Engineer: The target is a DUF6924 domain-containing protein from an unclassified Streptomyces.

Target sequence: MRVLPAFEPTGRDPADDVDPVIVRTDYTDEGAWRAVAAALRSAWDAESGAEARFHLIDDPRWDGATPEELVRAARGVENLSAVFVADAVTLRSSSRPLLALDLCADEDEDLDPAYYQELIDNPPAREFRTVPGEVHTVQLCLAVGNVSFPELAVMASQDAEGVLRSP

Starting minibinder: MKRKRRSRESREALKELRRFMREAYKEFKKLNKGSNNPALMYAYLHMSAEIVREFLAEIRKNR

This is the structural model for those sequences.
Amino acid sequence: MRVLPAFEPTGRDPADDVDPVIVRTDYTDEGAWRAVAAALRSAWDAESGAEARFHLIDDPRWDGATPEELVRAARGVENLSAVFVADAVTLRSSSRPLLALDLCADEDEDLDPAYYQELIDNPPAREFRTVPGEVHTVQLCLAVGNVSFPELAVMASQDAEGVLRSP
Amino acid sequence: MKRKRRSRESREALKELRRFMREAYKEFKKLNKGSNNPALMYAYLHMSAEIVREFLAEIRKNR
């Protein structure tokens, strides 16, 4: 039986690192993966020449890991509010949509009782899809905490294909 | 040259930026009063990311 490795993005300093964490869970197409990685790296270089940075988990032992497995594995990783998954949908779709996963769900436990009833009726989204070009923007906003994960999910839902992408 | 003091100063500066950005977003939402204009939300998202990127670039120059 295969044991999933520890969820440890290489080179990450949780105290002052706002770069996105990417997990690759589909290992069937290296060419498609390289295209996704190239798109992620180009996020900074249009204006500054600096290479866009991210922390990658690229280990075949994660092949086929589910969102639930990833959230559980990432529990307790310091200062990590979200993770972006490059899965089969990412590799097969022309928009290359990564799955953003909310890692801060447990922090909603302090909600007002009146707000609690609204959560039962309209649970906040814990996932949304985003194009690679928006990943760094999403990460920066979530790390700062000014735009919430559910608000980003609503923005994604307004897209015809349900993917966060700039108009 | 990397030092613990510089790393701590960067973390403190980032905490101050987080507080500022959260307050600015509250004001944006008040001005928007429940607007569902997607273009305005994307413009705000990108402006926010630009501010943070510039801040990080300044911090990283001083490392």

Analyst: All structures here, and all judgments of whether binding rises, falls or holds, are computed rather than measured.

Engineer: The first design makes Y44→F and L45→I in the binder's second helix. Y44 grazes target N146, while L45 rests on target T137, C141 and L152. What happens?

Analyst: Computed binding goes up, and both edits enter the running best. F44 lies against target V147, while I45 keeps leucine's partners and adds target M155. A closer fit to this largely nonpolar patch is plausible, though neither edit can be credited alone.

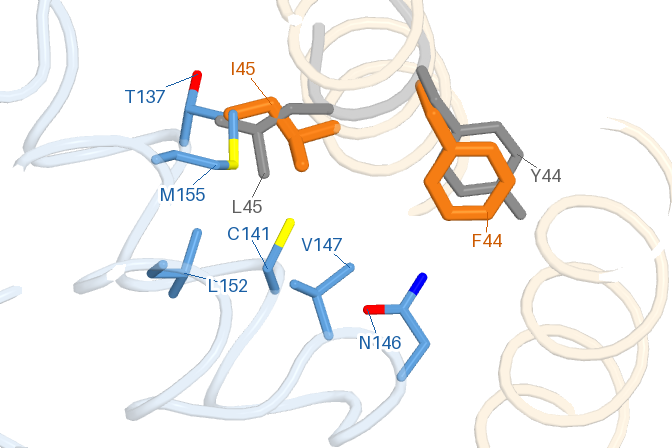
Y44→F and L45→I near target T137, C141, V147, L152 and M155, with old side chains gray, new ones orange and target residues blue. Only one of the repeated predictions is pictured each time, with dashes for its possible hydrogen bonds; some don't hold up in repeat predictions, and the text doesn't count them.

Engineer: On the same helix, what about A49→N with R60→K? A49 sits against target T137 and L140, and R60 forms salt bridges with target D16 and D19.

Analyst: Computed binding goes down sharply, so both are dropped. N49 hydrogen-bonds to the backbone of target T137, but K60 makes neither salt bridge, and binder F44 and I45 lose packing. Crowding at 49, lost charge pairing or both could be responsible.

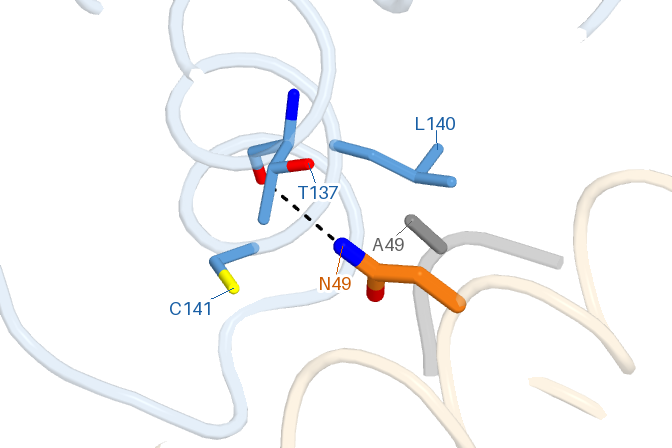
A49→N beside target T137, L140 and C141.

Engineer: Next come R53→Q and R63→D. Binder R53, in helix 2, pairs with target E47 and touches L140, while R63, at the tail, has no lasting partner.

Analyst: Computed binding holds about level, and neither is kept. Q53 meets target W44 and L140 and hydrogen-bonds to H136, perhaps offsetting the lost salt bridge. D63 finds no steady contact.

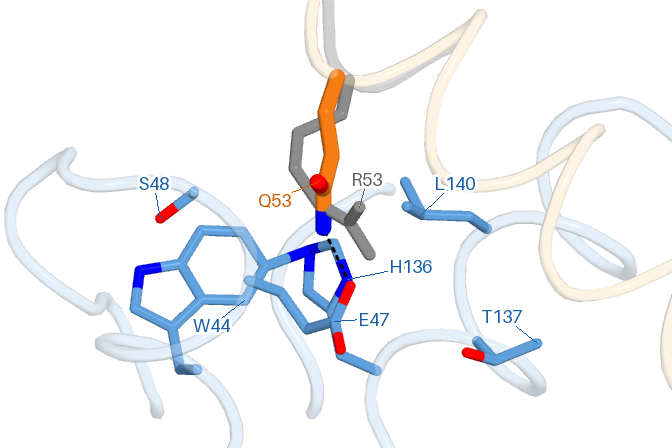
R53→Q among target W44, E47, H136 and L140.

Engineer: In helix 1, R18 has a salt bridge to target D17, a hydrogen bond to the backbone of A143 and contact with V144. What does R18→E do?

Analyst: It leaves computed binding about the same, so R18 stays. Glutamate retains only the contact with target V144, suggesting that the arginine's polar interactions add little.

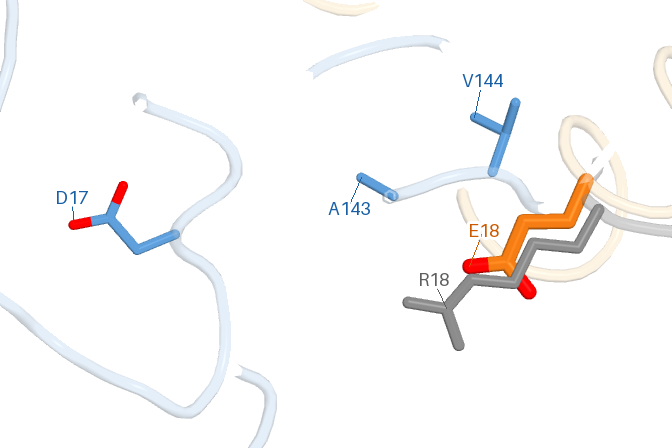
R18→E with target D17, A143 and V144.

Engineer: And R63→N by itself, at the tail where arginine has no regular contact?

Analyst: There is no real change in computed binding, and the edit is left behind. N63 doesn't engage the target either, which probably explains the indifference.

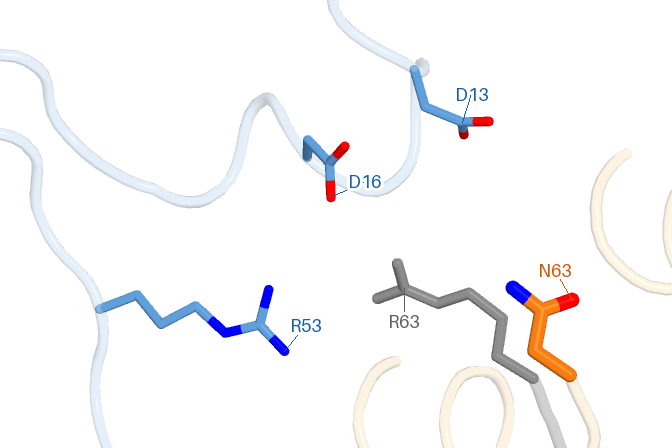
R63→N with target D13, D16 and R53.

Engineer: Another design combines K29→H in helix 1 with M41→L in helix 2. K29 brushes target E151, and M41 leans on target M155.

Analyst: Computed binding goes down, and the running best stands. H29 hydrogen-bonds to target E151 and L41 touches E151 and M155, while binder Y42 loses target L164 amid other shifts. These mixed gains and losses don't reveal which edit hurts.

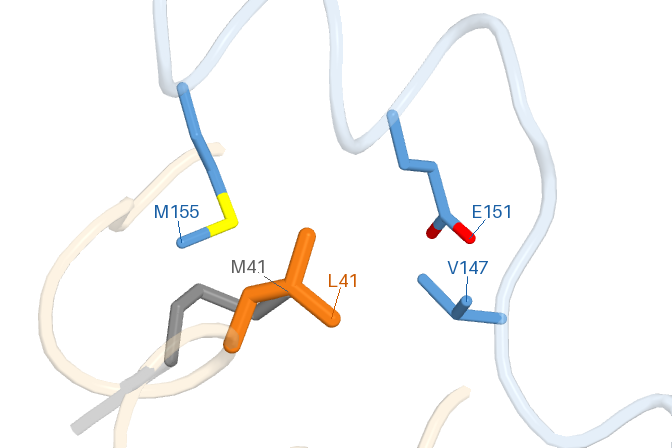
M41→L near target V147, E151 and M155.

Engineer: How about R22→H with V52→F? R22, in helix 1, hydrogen-bonds to the backbone of target G145 and touches N146. V52, in helix 2, meets target L140 and V144.

Analyst: That pair sends computed binding far down and is discarded. H22 keeps the hydrogen bond but loses target N146, and F52 adds target V18 to valine's partners. The ring may be too bulky there, but its effect can't be separated from the histidine's.

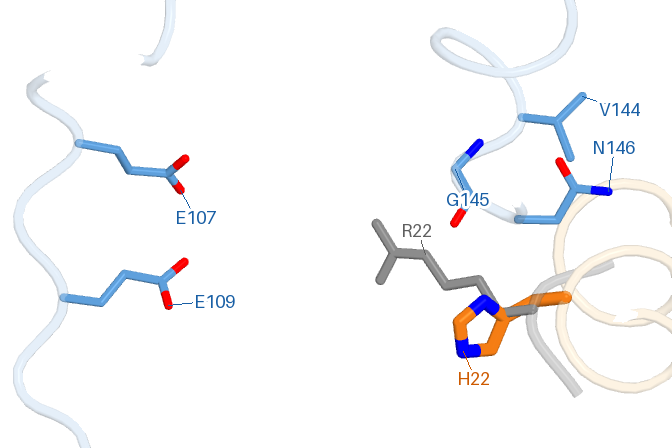
R22→H near target V144, G145 and N146.

Engineer: Back at binder R53, which contacts target E47 and L140, what comes of R53→Y?

Analyst: Computed binding hardly moves, so arginine remains. Y53 settles against target W44 instead, as does binder A49, while binder R60 loses its bridge to target D19. Position 53 seems able to trade one set of contacts for another.

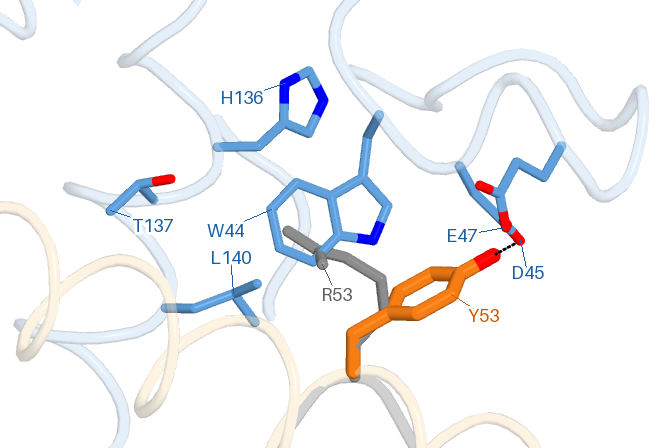
R53→Y with target W44, E47, H136 and L140.

Engineer: S48, midway along the binder's second helix, hydrogen-bonds to target N146. What follows from S48→R?

Analyst: Computed binding goes down steeply, and serine is retained. R48 touches target N146 without the hydrogen bond, and binder R22, F44 and I45 each lose a contact. A long, charged side chain probably disrupts a closely fitted spot that suits a small hydroxyl.

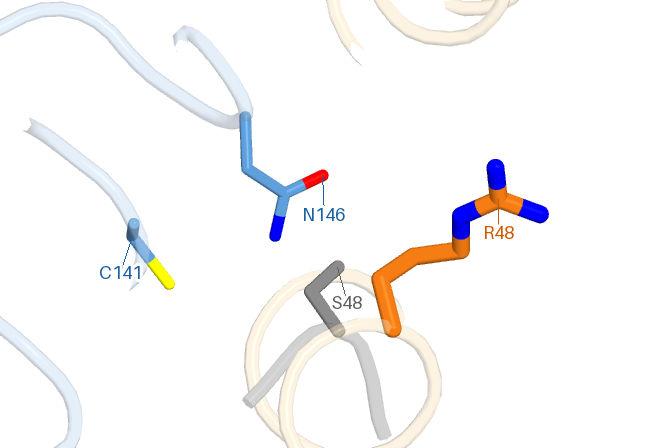
S48→R beside target C141 and N146.

Engineer: E50→A removes a negative charge from helix 2, where glutamate just reaches target E47. Does it matter?

Analyst: Computed binding is essentially unchanged, and the edit isn't adopted. A50 has no stable target contact, so any repulsion between the two glutamates may be minor.

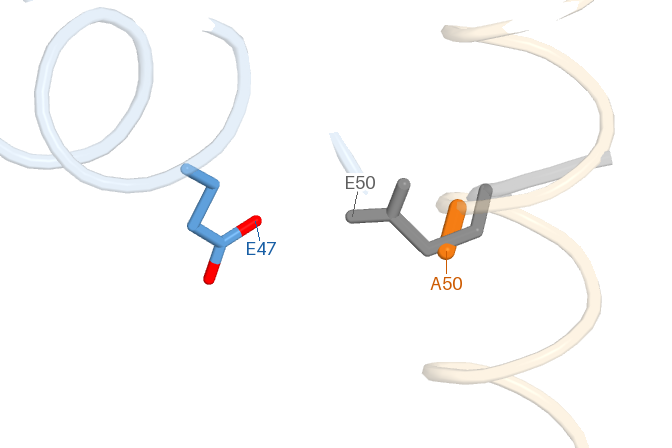
E50→A and target E47.

Engineer: What about S7→R, early in helix 1? In the running best, that serine has no consistent partner.

Analyst: Computed binding stays about where it is, and S7 remains. Arginine finds no partner either, so its charge is presumably too far from the target to help.

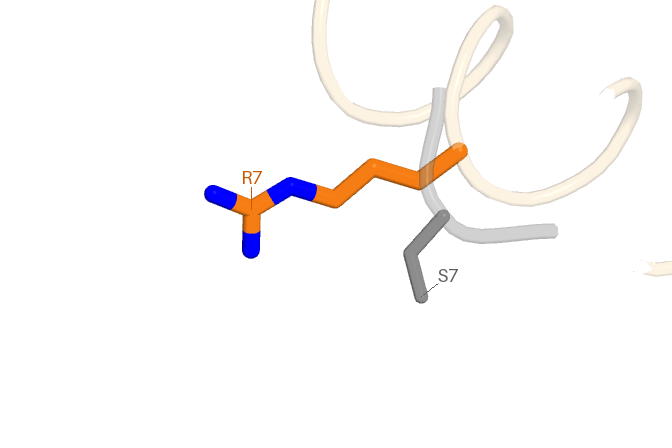
S7→R with the old binder overlaid on the new pose and no target residue near enough to draw.

Engineer: Y42 in helix 2 lies across target M155, L164, R165, S166 and P167, and hydrogen-bonds to the backbone of R165. How does Y42→G fare?

Analyst: With glycine, computed binding goes down, so tyrosine stays. G42 only skims target M155, although binder H46 now reaches target P167. Losing the ring's broad contact and the hydrogen bond is the likely cost.

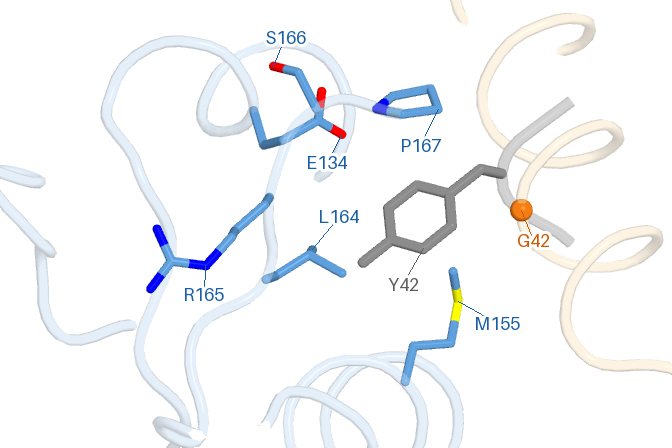
Y42→G with target M155 and L164 through P167.

Engineer: Y42→R puts a long side chain where tyrosine covers M155 and the target's last four residues. What then?

Analyst: Down goes computed binding here too, and the edit is set aside. R42 holds only target M155, with binder H46 again picking up target P167. Length apparently can't substitute for tyrosine's flat ring and hydroxyl.

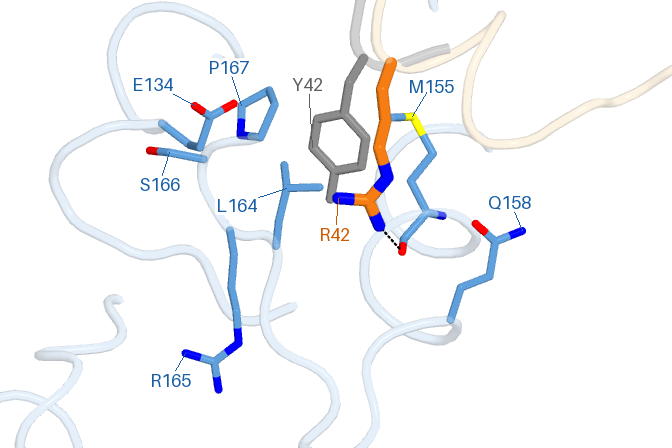
Y42→R with target M155, Q158 and L164 through P167.

Engineer: Further along helix 2, L56 rests on target V18. What does L56→F give?

Analyst: Computed binding goes up, and F56 joins F44 and I45 in the running best. Its partner is still target V18, so the contacts alone don't explain the gain. The broader ring may cover that nonpolar loop residue more fully.

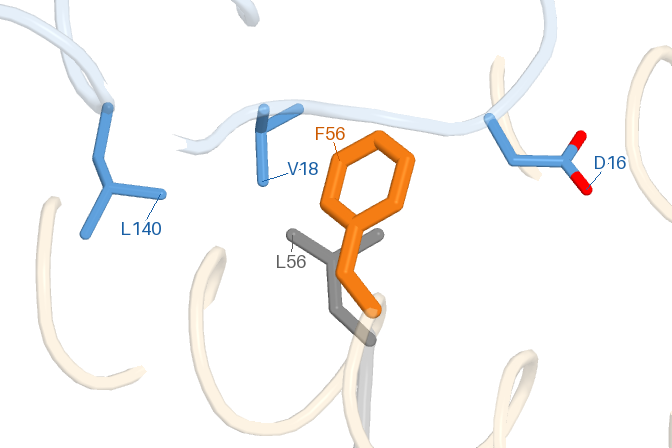
L56→F near target D16, V18 and L140.

Engineer: Now take N36→Q with F44→S. N36, in the loop between the binder's helices, lightly touches target Q158, and F44 sits on target V147.

Analyst: Computed binding goes down a long way, and neither edit survives. Q36 still only grazes target Q158, while S44 has no lasting contact. Uncovering target V147 seems the likelier cause, though the paired edits leave that unproven.

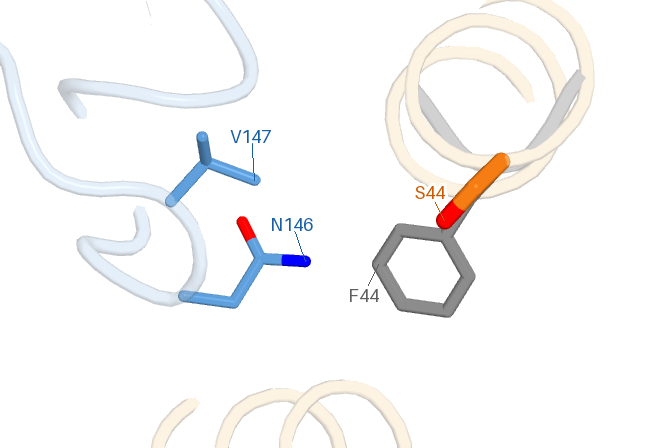
F44→S beside target N146 and V147.

Engineer: L17 in helix 1 lies against target V144. What is the result of L17→E?

Analyst: It drives computed binding far down, so leucine stays. The complex can't be modelled reliably, leaving no new contacts to describe. Burying a charge against valine is probably costly, and it might also disturb the packing between the binder's helices.

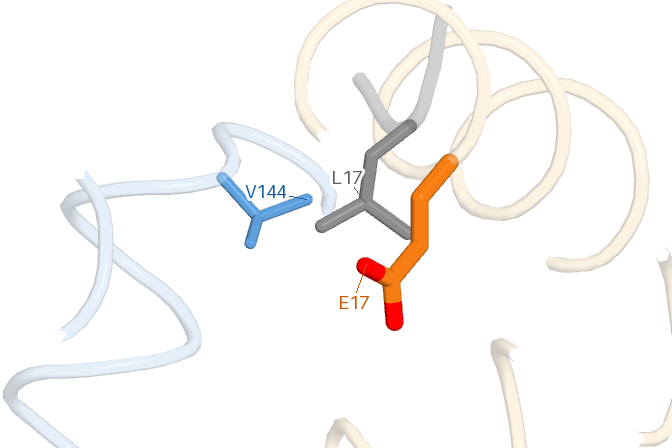
L17→E next to target V144.

Engineer: And V52→A, shortening the helix 2 valine that meets target L140 and V144?

Analyst: Computed binding is roughly steady, and V52 is kept. A52 holds target L140 but loses V144, while binder F56 gains target A143 and binder I45 gains target V147. Those neighbours may make up for the smaller side chain.

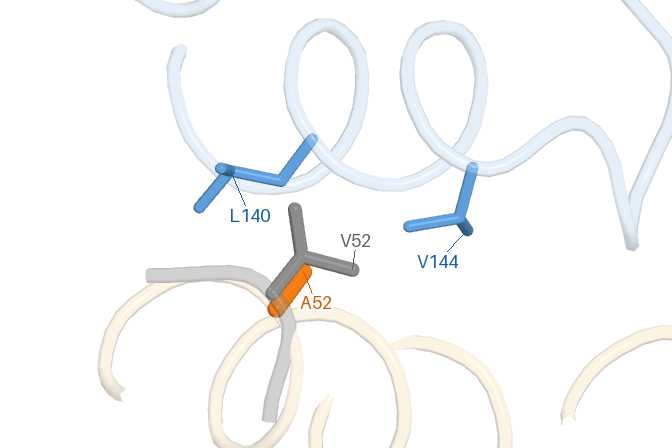
V52→A with target L140 and V144.

Engineer: Y42→S keeps a hydroxyl but removes the ring that spans target M155 and L164 through P167. How does that compare?

Analyst: Against the running best, computed binding goes down, so the edit is dropped. S42 scarcely reaches target M155 and P167 and makes no hydrogen bond to R165. As with glycine and arginine, the likely problem is poor coverage of this patch.

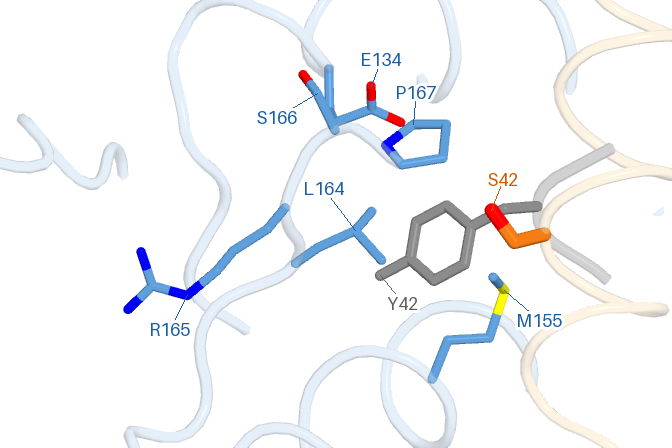
Y42→S with target M155 and L164 through P167.

Engineer: Which design is best overall?

Analyst: The one carrying Y44→F, L45→I and L56→F. Its computed binding is far above the starting design's, and its interface is predicted with confidence.

Final sequence: MKRKRRSRESREALKELRRFMREAYKEFKKLNKGSNNPALMYAFIHMSAEIVREFFAEIRKNR

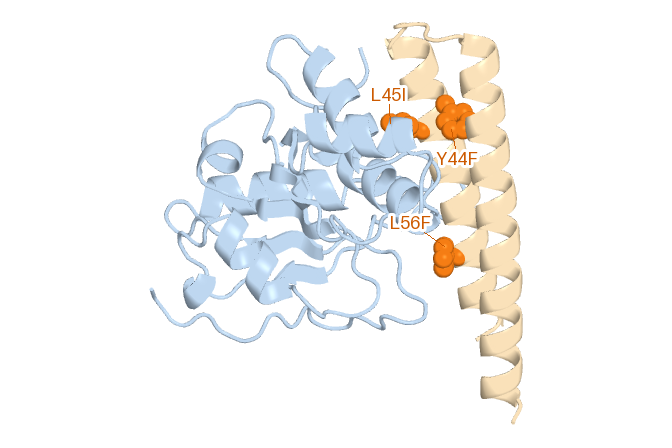
The final complex, with the target pale blue, the binder pale orange and side chains that differ from the start as orange spheres.

Engineer: What does this target want from a binder?

Analyst: The predictions favor well-fitted nonpolar side chains along helix 2: F44 on target V147 together with I45 on target T137, C141, L152 and M155, and an aromatic F56 on target V18. They prefer tyrosine at 42 to glycine, arginine or serine, probably because it both covers and hydrogen-bonds to the target's C-terminal stretch. They also favor small, polar S48 facing target N146 and, from helix 1, nonpolar L17 against target V144.

Binder positions 7, 18, 50, 53 and 63 tolerate the substitutions tried, and 52 accepts alanine, but none of these raises computed binding. The clearest things to avoid are a negative charge at 17, a long charged side chain at 48 and loss of the tyrosine at 42. The predictions also strongly disfavor A49→N with R60→K, R22→H with V52→F, and N36→Q with F44→S, and less severely K29→H with M41→L, though each is judged only as a pair.